# Designing an antibody Fv against an Alloprevotella DUF1934 protein

The site on this DUF1934 domain-containing protein from Alloprevotella poses a mixed chemical problem. Its strands carry hydrophobic side chains, while acids, glutamines and exposed backbone lie close by. A binder has to cover the former without stripping water from polar groups that it cannot hydrogen-bond.

Target: MQTVTIHTRLITNVGGQTEKIQNTFKGTWGIRDNRHLLSYNEADNGGPTHVLFDMARAELRRMGQVRSRMTFVERERVNSRYITPHGALPMQIHTHRYQAAMSELGGRLEVSYALFLTGSHVSDNKLLIEWEVLN

Starting Fv: VH: EVQLVESGGGVVQPGGSLRLSCAVSGFTISSYIMHWVRQAPGKGLDWVSLIKGSRGLTYYADSVKGRFTISRDSSKNSLYLQMNSLRTEDTALYYCAKSPGVEDPLFRSILGIWGQGTMVTVSS VL: DIQMTQSPSSLSASVGDRVTITCRASQSINIFVNWYQQKPGKAPKLLIYVASTLQSGVPSRFSGSGSGTDFTLTISSLQPEDFATYYCQQGFMVNSTFGPGTKVDIK

The two are predicted to dock like this:
């Protein structure tokens, strides 16, 4: 497990309205069961976020006041649940593009996907995660 | 136990100022999106303002923009509304309310927990 | 701003009646409608969020439906504690707006 700086950028489009959310975290990067694991804490969510990934797929788990498991596999639809303090919603992720690249000094994960809640398409999203080794 | 308790309401003349407070217990205020919503006597609900995110980004209804300032103090776990240049149409019961998750724009306006309100009367 | 309208503005009903309240947005808001109940002298209470999802602890006689511009709150069998004013709210834009309310009274 190495200490890394993690930069996240989400561009989310809801009904033609675009919002850009950018954050920087201190976290860890390592290997677990032949896959890469990024771990960091989202202060606003009050809990850890884990990204377990390889060159073909990623699983992003948020484990705070909002809990979700988003699985990204290019051109696939994956069902899950989106859990809030108010209850749980059926969720589906439809991944359009998935791309991962890394070296011993860090890496980059790009995902474009559509989000469905309760069967309705609610947003189109581009997620970029970049990380770099600090020491 | 989660509680939101508003205070600081009162009677003030037009052009005057008041500062409303919302004391929060049972959660960390900076971890949520916090709102002010008002209701004039006998009227419907009117969204006023919100503050969100670790950076404290603020948004206002057009009717109060430039006159009202929302803020929070994490050390006191409290939300504030500074109201300046008050008008008679600002007369209302002012509620604070809480939404889930600051990073999820899909849920920022779901007002799951409300305080009891504090009354503001603007009259000569 | 997105304008929200409600119909009817008021209604009278008996215990056991099926009650339907409609809400209309001035533009598409996808599924981002929340519904609140308010009794006299009390703060509003969240009933339904994201058009159709029941808030925890809300009785199953309440249901919501709709997408786009037209939304419905239904009470399948009205109970004495359901006499209140009901508000829809768009959560689509950051500057949220509420409908004018629908008052449900005892017949």
């Amino acid at each position: 497990m190495q200490t890394v700086t993690i930069h996240t950028r989400l561009i989310t489009n809801v009904g033609g309205q675009t919002e850009k959310i950018q954050n920087t975290f201190k976290g860890t990067w390592g290997i677990r069961d032949n896959r890469h694991l990024l771990s960091y804490n989202e202060a606003d969510n009050g809990g850890p976020t884990h990204v377990l990934f390889d060159m073909a797929r990623a699983e992003l788990r948020r484990m705070g006041q909002v809990r979700s498991r988003m699985t990204f596999v290019e051109r696939e639809r994956v069902n899950s649940r989106y859990i809030t303090p108010h209850g749980a919603l059926p969720m589906q992720i439809h991944t359009h593009r998935y791309q991962a690249a890394m070296s011993e000094l860090g890496g980059r994960l790009e995902v474009s996907y559509a989000l469905f809640l309760t069967g309705s398409h609610v947003s189109d999203n581009k997620l970029l995660i970049e990380w770099e080794v600090l020491n | 136990e989660v509680q939101l308790v508003e205070s600081g309401g009162g009677v003030v003349q037009p052009g005057g100022s008041l500062r409303l407070s919302c004391a929060v217990s049972g959660f960390t205020i900076s971890s949520y999106i916090m709102h002010w919503v008002r209701q004039a006597p006998g009227k419907g609900l009117d969204w006023v303002s919100l503050i969100k995110g670790s950076r404290g980004l603020t948004y206002y209804a057009d009717s109060v923009k430039g006159r009202f300032t929302i803020s929070r103090d994490s050390s006191k776990n409290s939300l504030y509304l500074q109201m300046n240049s008050l008008r008679t149409e600002d007369t209302a019961l002012y509620y604070c309310a809480k939404s889930p998750g600051v990073e999820d724009p899909l849920f920022r306006s779901i007002l799951g927990i409300w305080g009891q309100g504090t009354m503001v009367t603007v009259s000569s | 701003d997105i304008q929200m309208t409600q119909s009817p503005s008021s209604l009278s009903a008996s215990v056991g009646d099926r009650v339907t309240i409609t809400c209309r947005a001035s533009q598409s808001i996808n599924i981002f409608v929340n519904w609140y109940q308010q009794k006299p002298g009390k703060a509003p209470k969240l009933l339904i969020y994201v058009a159709s999802t029941l808030q925890s602890g809300v009785p199953s006689r309440f249901s919501g439906s709709g997408s786009g511009t037209d939304f419905t709150l239904t009470i399948s069998s009205l109970q004495p504690e359901d006499f209140a004013t009901y508000y829809c709210q768009q959560g689509f834009m950051v500057n949220s707006t509420f409908g004018p309310g629908t008052k449900v009274d005892i017949k």

All structures and binding outcomes here are computed, not measured. Binder residues are marked HC (heavy chain) or LC (light chain), unmarked residues belong to the target, and numbering is sequential along each chain. Each mutant is built on and compared with the template, the best design so far.

## The CDR-L3 and CDR-L1 edge

The HC Y32N/G112S, LC M93R mutant is predicted to bind better and becomes the template. In CDR-L3, LC M93 only grazes Q17, whereas arginine hydrogen-bonds to Q17 and the backbone of V14 and G15. Its long reach and several donors plausibly suit exposed carbonyls. HC S112 in CDR-H3 settles against H86 and HC N32 in CDR-H1 gives up a hydrogen bond to Q65, so credit cannot be assigned singly.

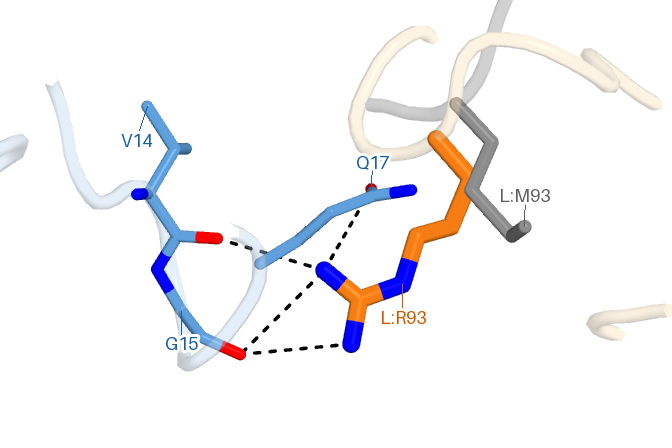
LC M93R beside V14, G15 and Q17, with the old side chain gray, the new one orange and target residues blue. Dashes in these pictures mark polar contacts in a single prediction; the description keeps to bonds found in a majority of the models.

HC N32D/P100K with LC N30R/I31L makes predicted binding far worse, and the template stays. In the template's CDR-L1, LC N30 bonds to the H121 backbone and LC I31 covers L117, S120 and V122, while HC P100 in CDR-H3 rests on H86. The mutant cannot be placed reliably, so no new contacts explain the loss.

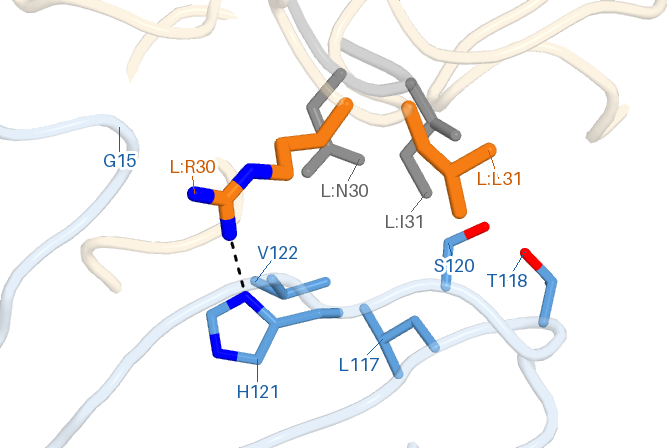
LC N30R/I31L with G15, L117, T118, S120, H121 and V122.

The set HC E103M, LC N30M underperforms the template in prediction and is dropped. HC M103 in CDR-H3 replaces a like-charge approach to D44 with packing against D44 and N45. LC M30 meets V14 and V122 but forfeits the H121 backbone bond, and LC R93 loses its backbone bonds too. These polar losses may outweigh the added packing.

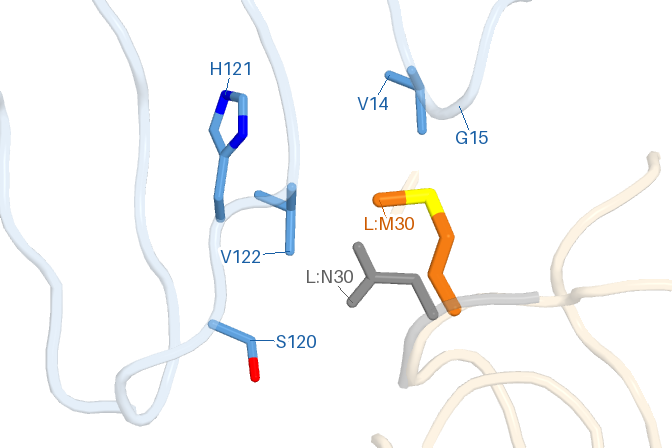
LC N30M with V14, G15, S120, H121 and V122.

## CDR-H3 and the neighbouring light-chain loops

The HC S54K/G101F, LC F92T/V94Y mutant gains predicted affinity and becomes the template. HC G101 in CDR-H3 hardly reaches the target, but phenylalanine lies against V66, T84, P85 and H86. In CDR-L3, LC V94 has no stable contact, whereas tyrosine makes a backbone hydrogen bond with Q17 and both bonds to and packs against E19. Both rings probably fill unused surface, though neither is tested alone. LC T92 gives up packing on V14 and G15, and HC K54 in CDR-H2 remains peripheral.

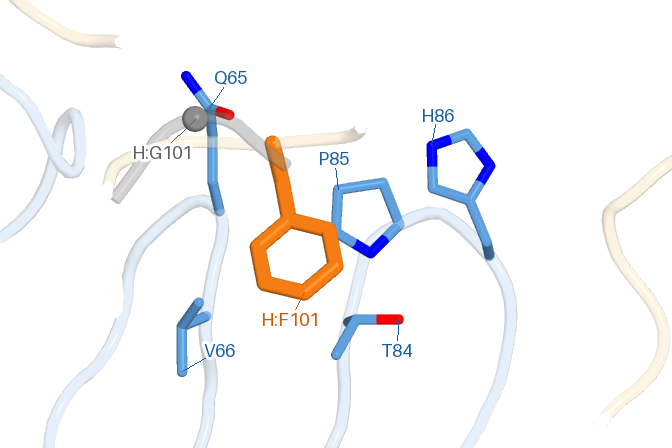
HC G101F with Q65, V66, T84, P85 and H86.

Judged against the template, the HC L106I, LC F32L/Q55E mutant has a far looser modelled hold and is discarded. Isoleucine at HC 106 in CDR-H3 keeps L115 but leaves Y82 for L117 and V122. In CDR-L1, LC L32 only brushes V14 and V122, which phenylalanine covers, and HC R108 loses V14 as well. A hydrogen bond from LC E55 in CDR-L2 to H86 apparently cannot compensate.

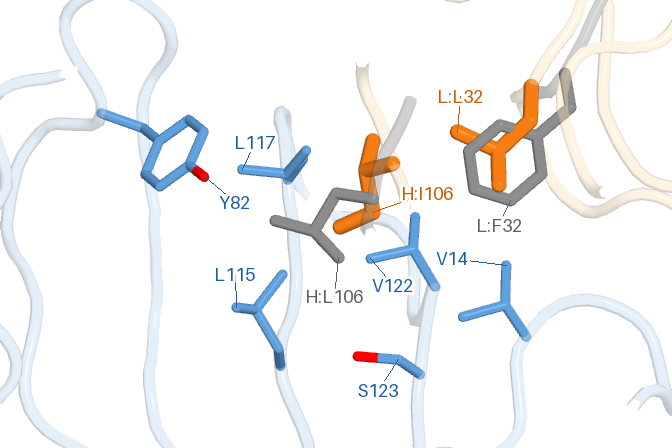
HC L106I and LC F32L with V14, Y82, L115, L117, V122 and S123.

For HC S112G, LC N30K, the computed verdict is beneficial, and both carry forward. HC 112 returns to glycine, with no lasting contact before or after. LC K30 keeps the H121 backbone bond that methionine lost. Elsewhere, HC S31 gains a hydrogen bond to D44, and HC F107 gains packing on T84 and L89. The substituted residues' own contacts do not explain the improvement.

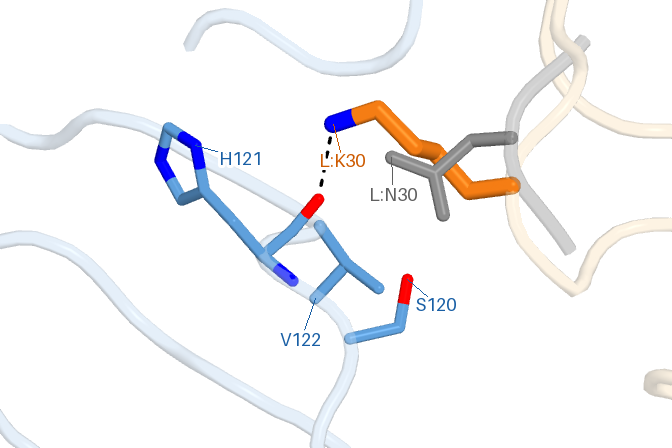
LC N30K with S120, H121 and V122.

With HC L106F/R108T and LC T53N/R93M, the binder is expected to bind far worse, so the template stands. HC R108 in CDR-H3 bonds to V14 and Q17 and forms a salt bridge with E19; the short threonine does none of this. LC M93 adds packing but loses the G15 backbone bond. HC F106 leaves Y82, LC N53 in CDR-L2 meets L89, and the pose shifts. The broken polar network is a likely contributor.

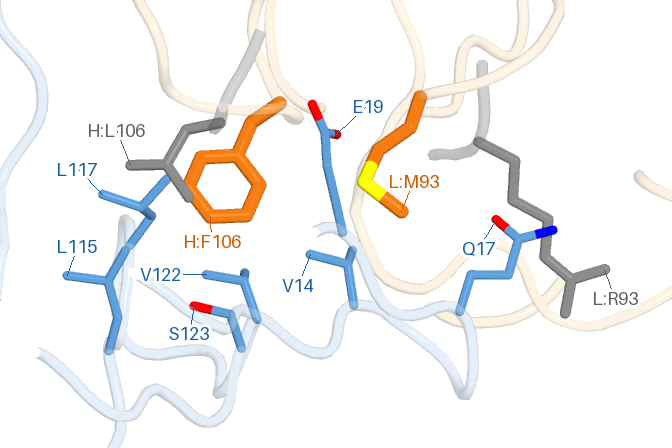
HC L106F and LC R93M with V14, Q17, E19, L115, L117, V122 and S123.

## The surface around Y82 and H86

The pair HC F107L, LC Y49K falls far below the template in predicted binding and is set aside. HC F107 in CDR-H3 spans Y82, T84 and L89, while leucine scarcely reaches the first two. In the framework, lysine at LC 49 still lies against H86 but lacks tyrosine's hydrogen bonds to T84 and H86. Either missing ring could account for the loss.

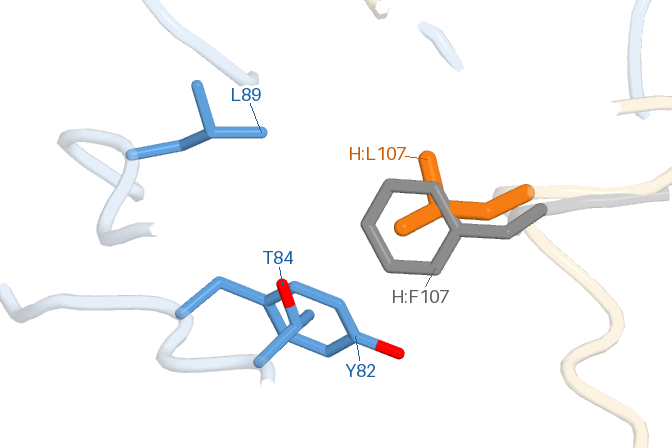
HC F107L with Y82, T84 and L89.

The HC P100F/F101W, LC S56N/R93N mutant loses much of its predicted affinity and is not kept. HC W101 contacts Q65 and V66 but not T84, P85 or H86, suggesting that the larger ring fits this patch poorly. LC N93 drops the G15 backbone bond. HC F100 and LC N56 in CDR-L2 now pack against H86, the latter trading its H86 bond for one to the P85 backbone.

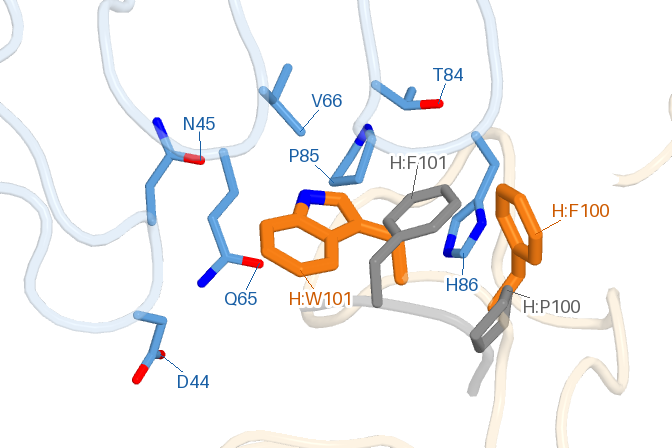
HC P100F/F101W with D44, N45, Q65, V66, T84, P85 and H86.

## The strands carrying V14, E19 and L115

Against the template, the modelled grip of HC P105S/L106I, LC Y94N is far looser, and the mutant is dropped. HC S105 touches T12 instead of I21, and removing proline may loosen CDR-H3; HC F101 does lose V66 and P85. LC N94 keeps hydrogen bonds to Q17 and E19 but not the ring's packing. HC I106 retains Y82 this time, so losing that contact is not inherent to isoleucine.

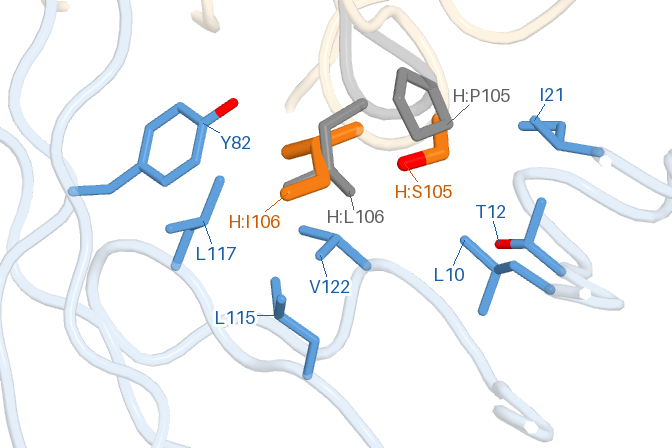
HC P105S/L106I with L10, T12, I21, Y82, L115, L117 and V122.

For HC R108K, LC F32Y, the computed verdict is roughly neutral, and the template is retained. HC K108 keeps hydrogen bonds to the V14 backbone and Q17 without the E19 salt bridge. LC Y32 covers V14 and V122 as phenylalanine does. A long cationic donor and an aromatic ring seem sufficient here, with that salt bridge dispensable.

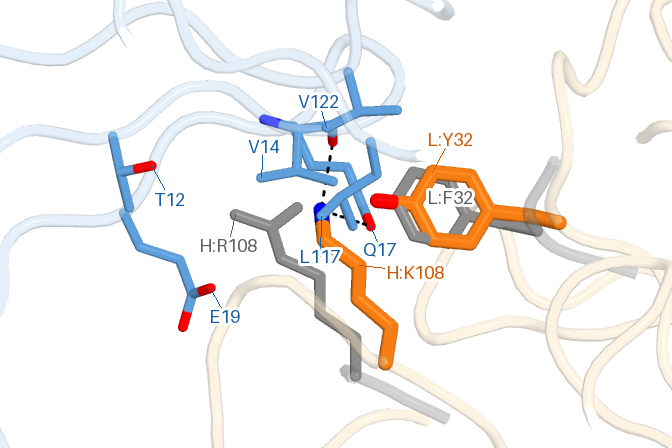
HC R108K and LC F32Y with T12, V14, Q17, E19, L117 and V122.

HC L106M with LC Y49F/S56D/N95L makes expected binding far worse and is rejected. HC M106 adds L117 and V122 to its contacts, but HC F107 loses T84 and L89. Lacking the hydroxyl, LC F49 no longer bonds to T84 or H86, and LC D56 also loses its H86 bond. LC 95 in CDR-L3 contributes little either way. Extra hydrophobic contact appears a poor exchange for these hydrogen bonds.

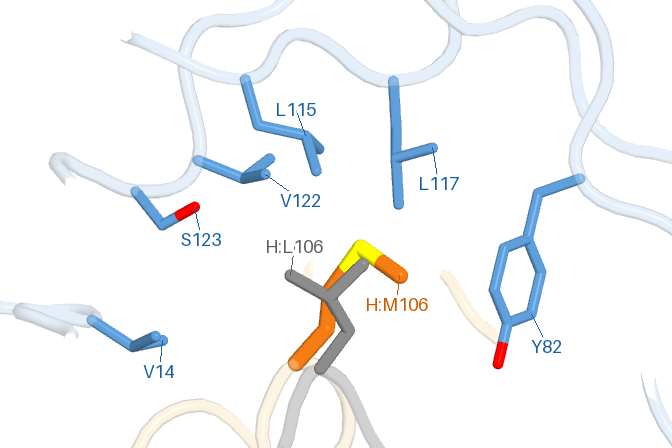
HC L106M with V14, Y82, L115, L117, V122 and S123.

## CDR-H3 at the Q65 and P85 loops

The set HC P100S/F101S, LC L54H is predicted to underperform the template by a wide margin and is dropped. Neither serine holds a stable contact, so the phenylalanine's packing on V66, T84, P85 and H86 disappears, and HC V102 releases D44 and Q65. LC 54 in CDR-L2 only skims H86 in both designs, which points toward the heavy-chain changes.

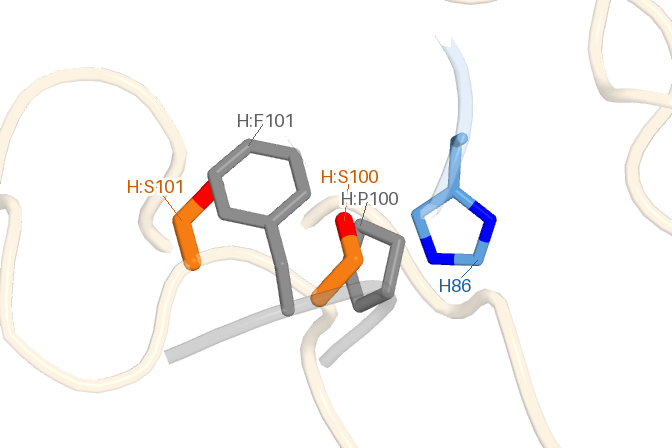
HC P100S/F101S near H86, with the old binder laid onto the new pose.

The HC F101H/V102Y/F107S mutant loses predicted affinity heavily, leaving the template in place. HC H101 moves to N45, HC Y102 abandons valine's contacts with D44, N45 and Q65, and HC S107 no longer covers Y82, T84 or L89. The pose shifts and the salt bridge from HC D104 to R62 breaks, plausibly because several hydrophobic anchors change together.

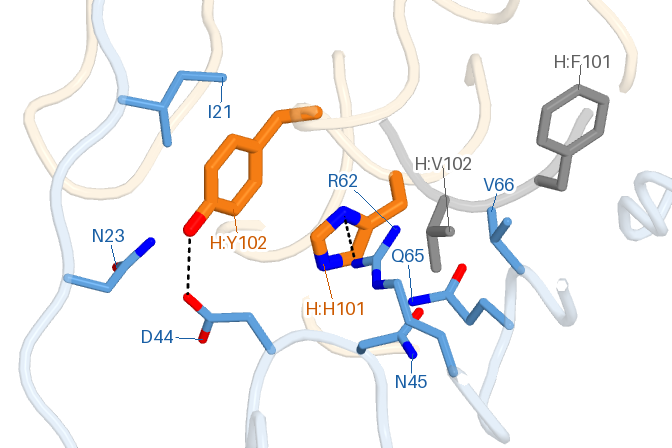
HC F101H/V102Y with I21, N23, D44, N45, R62, Q65 and V66, the old binder laid onto the new pose.

Compared with the template, HC F101A, LC R93Q/N95T has a much weaker computed hold and is not adopted. HC A101 reaches only Q65, LC Q93 loses the G15 backbone bond, and LC 95 goes from a marginal contact to no steady one. The HC D104 salt bridge again breaks. A methyl group seems too small to replace the ring, although the lost arginine may matter too.

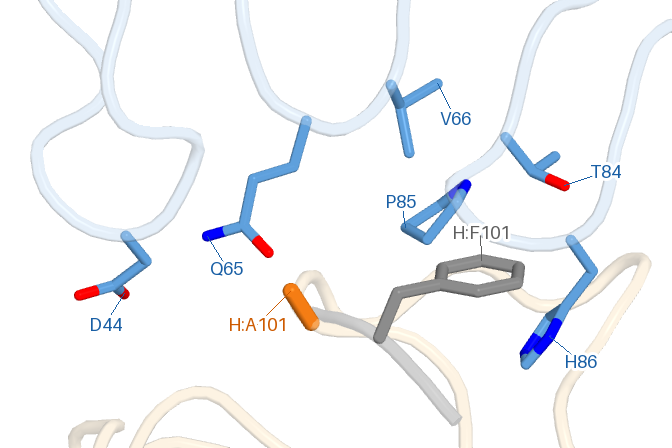
HC F101A with D44, Q65, V66, T84, P85 and H86.

## The whole interface

The best design carries HC Y32N/S54K/G101F and LC N30K/F92T/M93R/V94Y. It is predicted to bind far better than the start, with a confidently modelled interface.

Final Fv: VH: EVQLVESGGGVVQPGGSLRLSCAVSGFTISSNIMHWVRQAPGKGLDWVSLIKGKRGLTYYADSVKGRFTISRDSSKNSLYLQMNSLRTEDTALYYCAKSPFVEDPLFRSILGIWGQGTMVTVSS VL: DIQMTQSPSSLSASVGDRVTITCRASQSIKIFVNWYQQKPGKAPKLLIYVASTLQSGVPSRFSGSGSGTDFTLTISSLQPEDFATYYCQQGTRYNSTFGPGTKVDIK

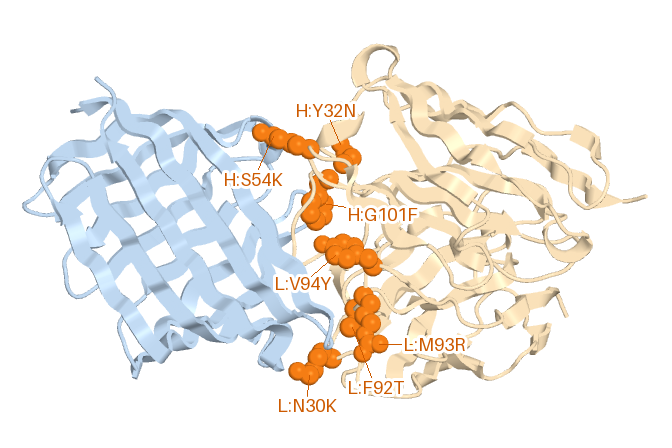
The final complex, with the target pale blue, the binder pale orange and side chains that differ from the start as orange spheres.

The predictions favor a hydrophobic CDR-H3: phenylalanine at HC 101 against V66 and T84 to H86, leucine at HC 106 on Y82 and L115, and phenylalanine at HC 107 across Y82, T84 and L89. HC V102, HC P105 and the HC D104 salt bridge support this core, and LC 32 takes phenylalanine or tyrosine over V14 and V122.

Around the core, they favor hydrogen-bond donors: arginine or lysine at HC 108, arginine at LC 93 and tyrosine at LC 94 along V14 to E19, lysine at LC 30 for the H121 backbone, and LC Y49 and LC S56 at H86. Because substitutions come in groups, these preferences are inferences. They argue against shrinking the aromatic anchors, enlarging HC 101 to tryptophan, reshaping HC 106, or trading the rim's hydrogen bonds for more hydrophobic contact.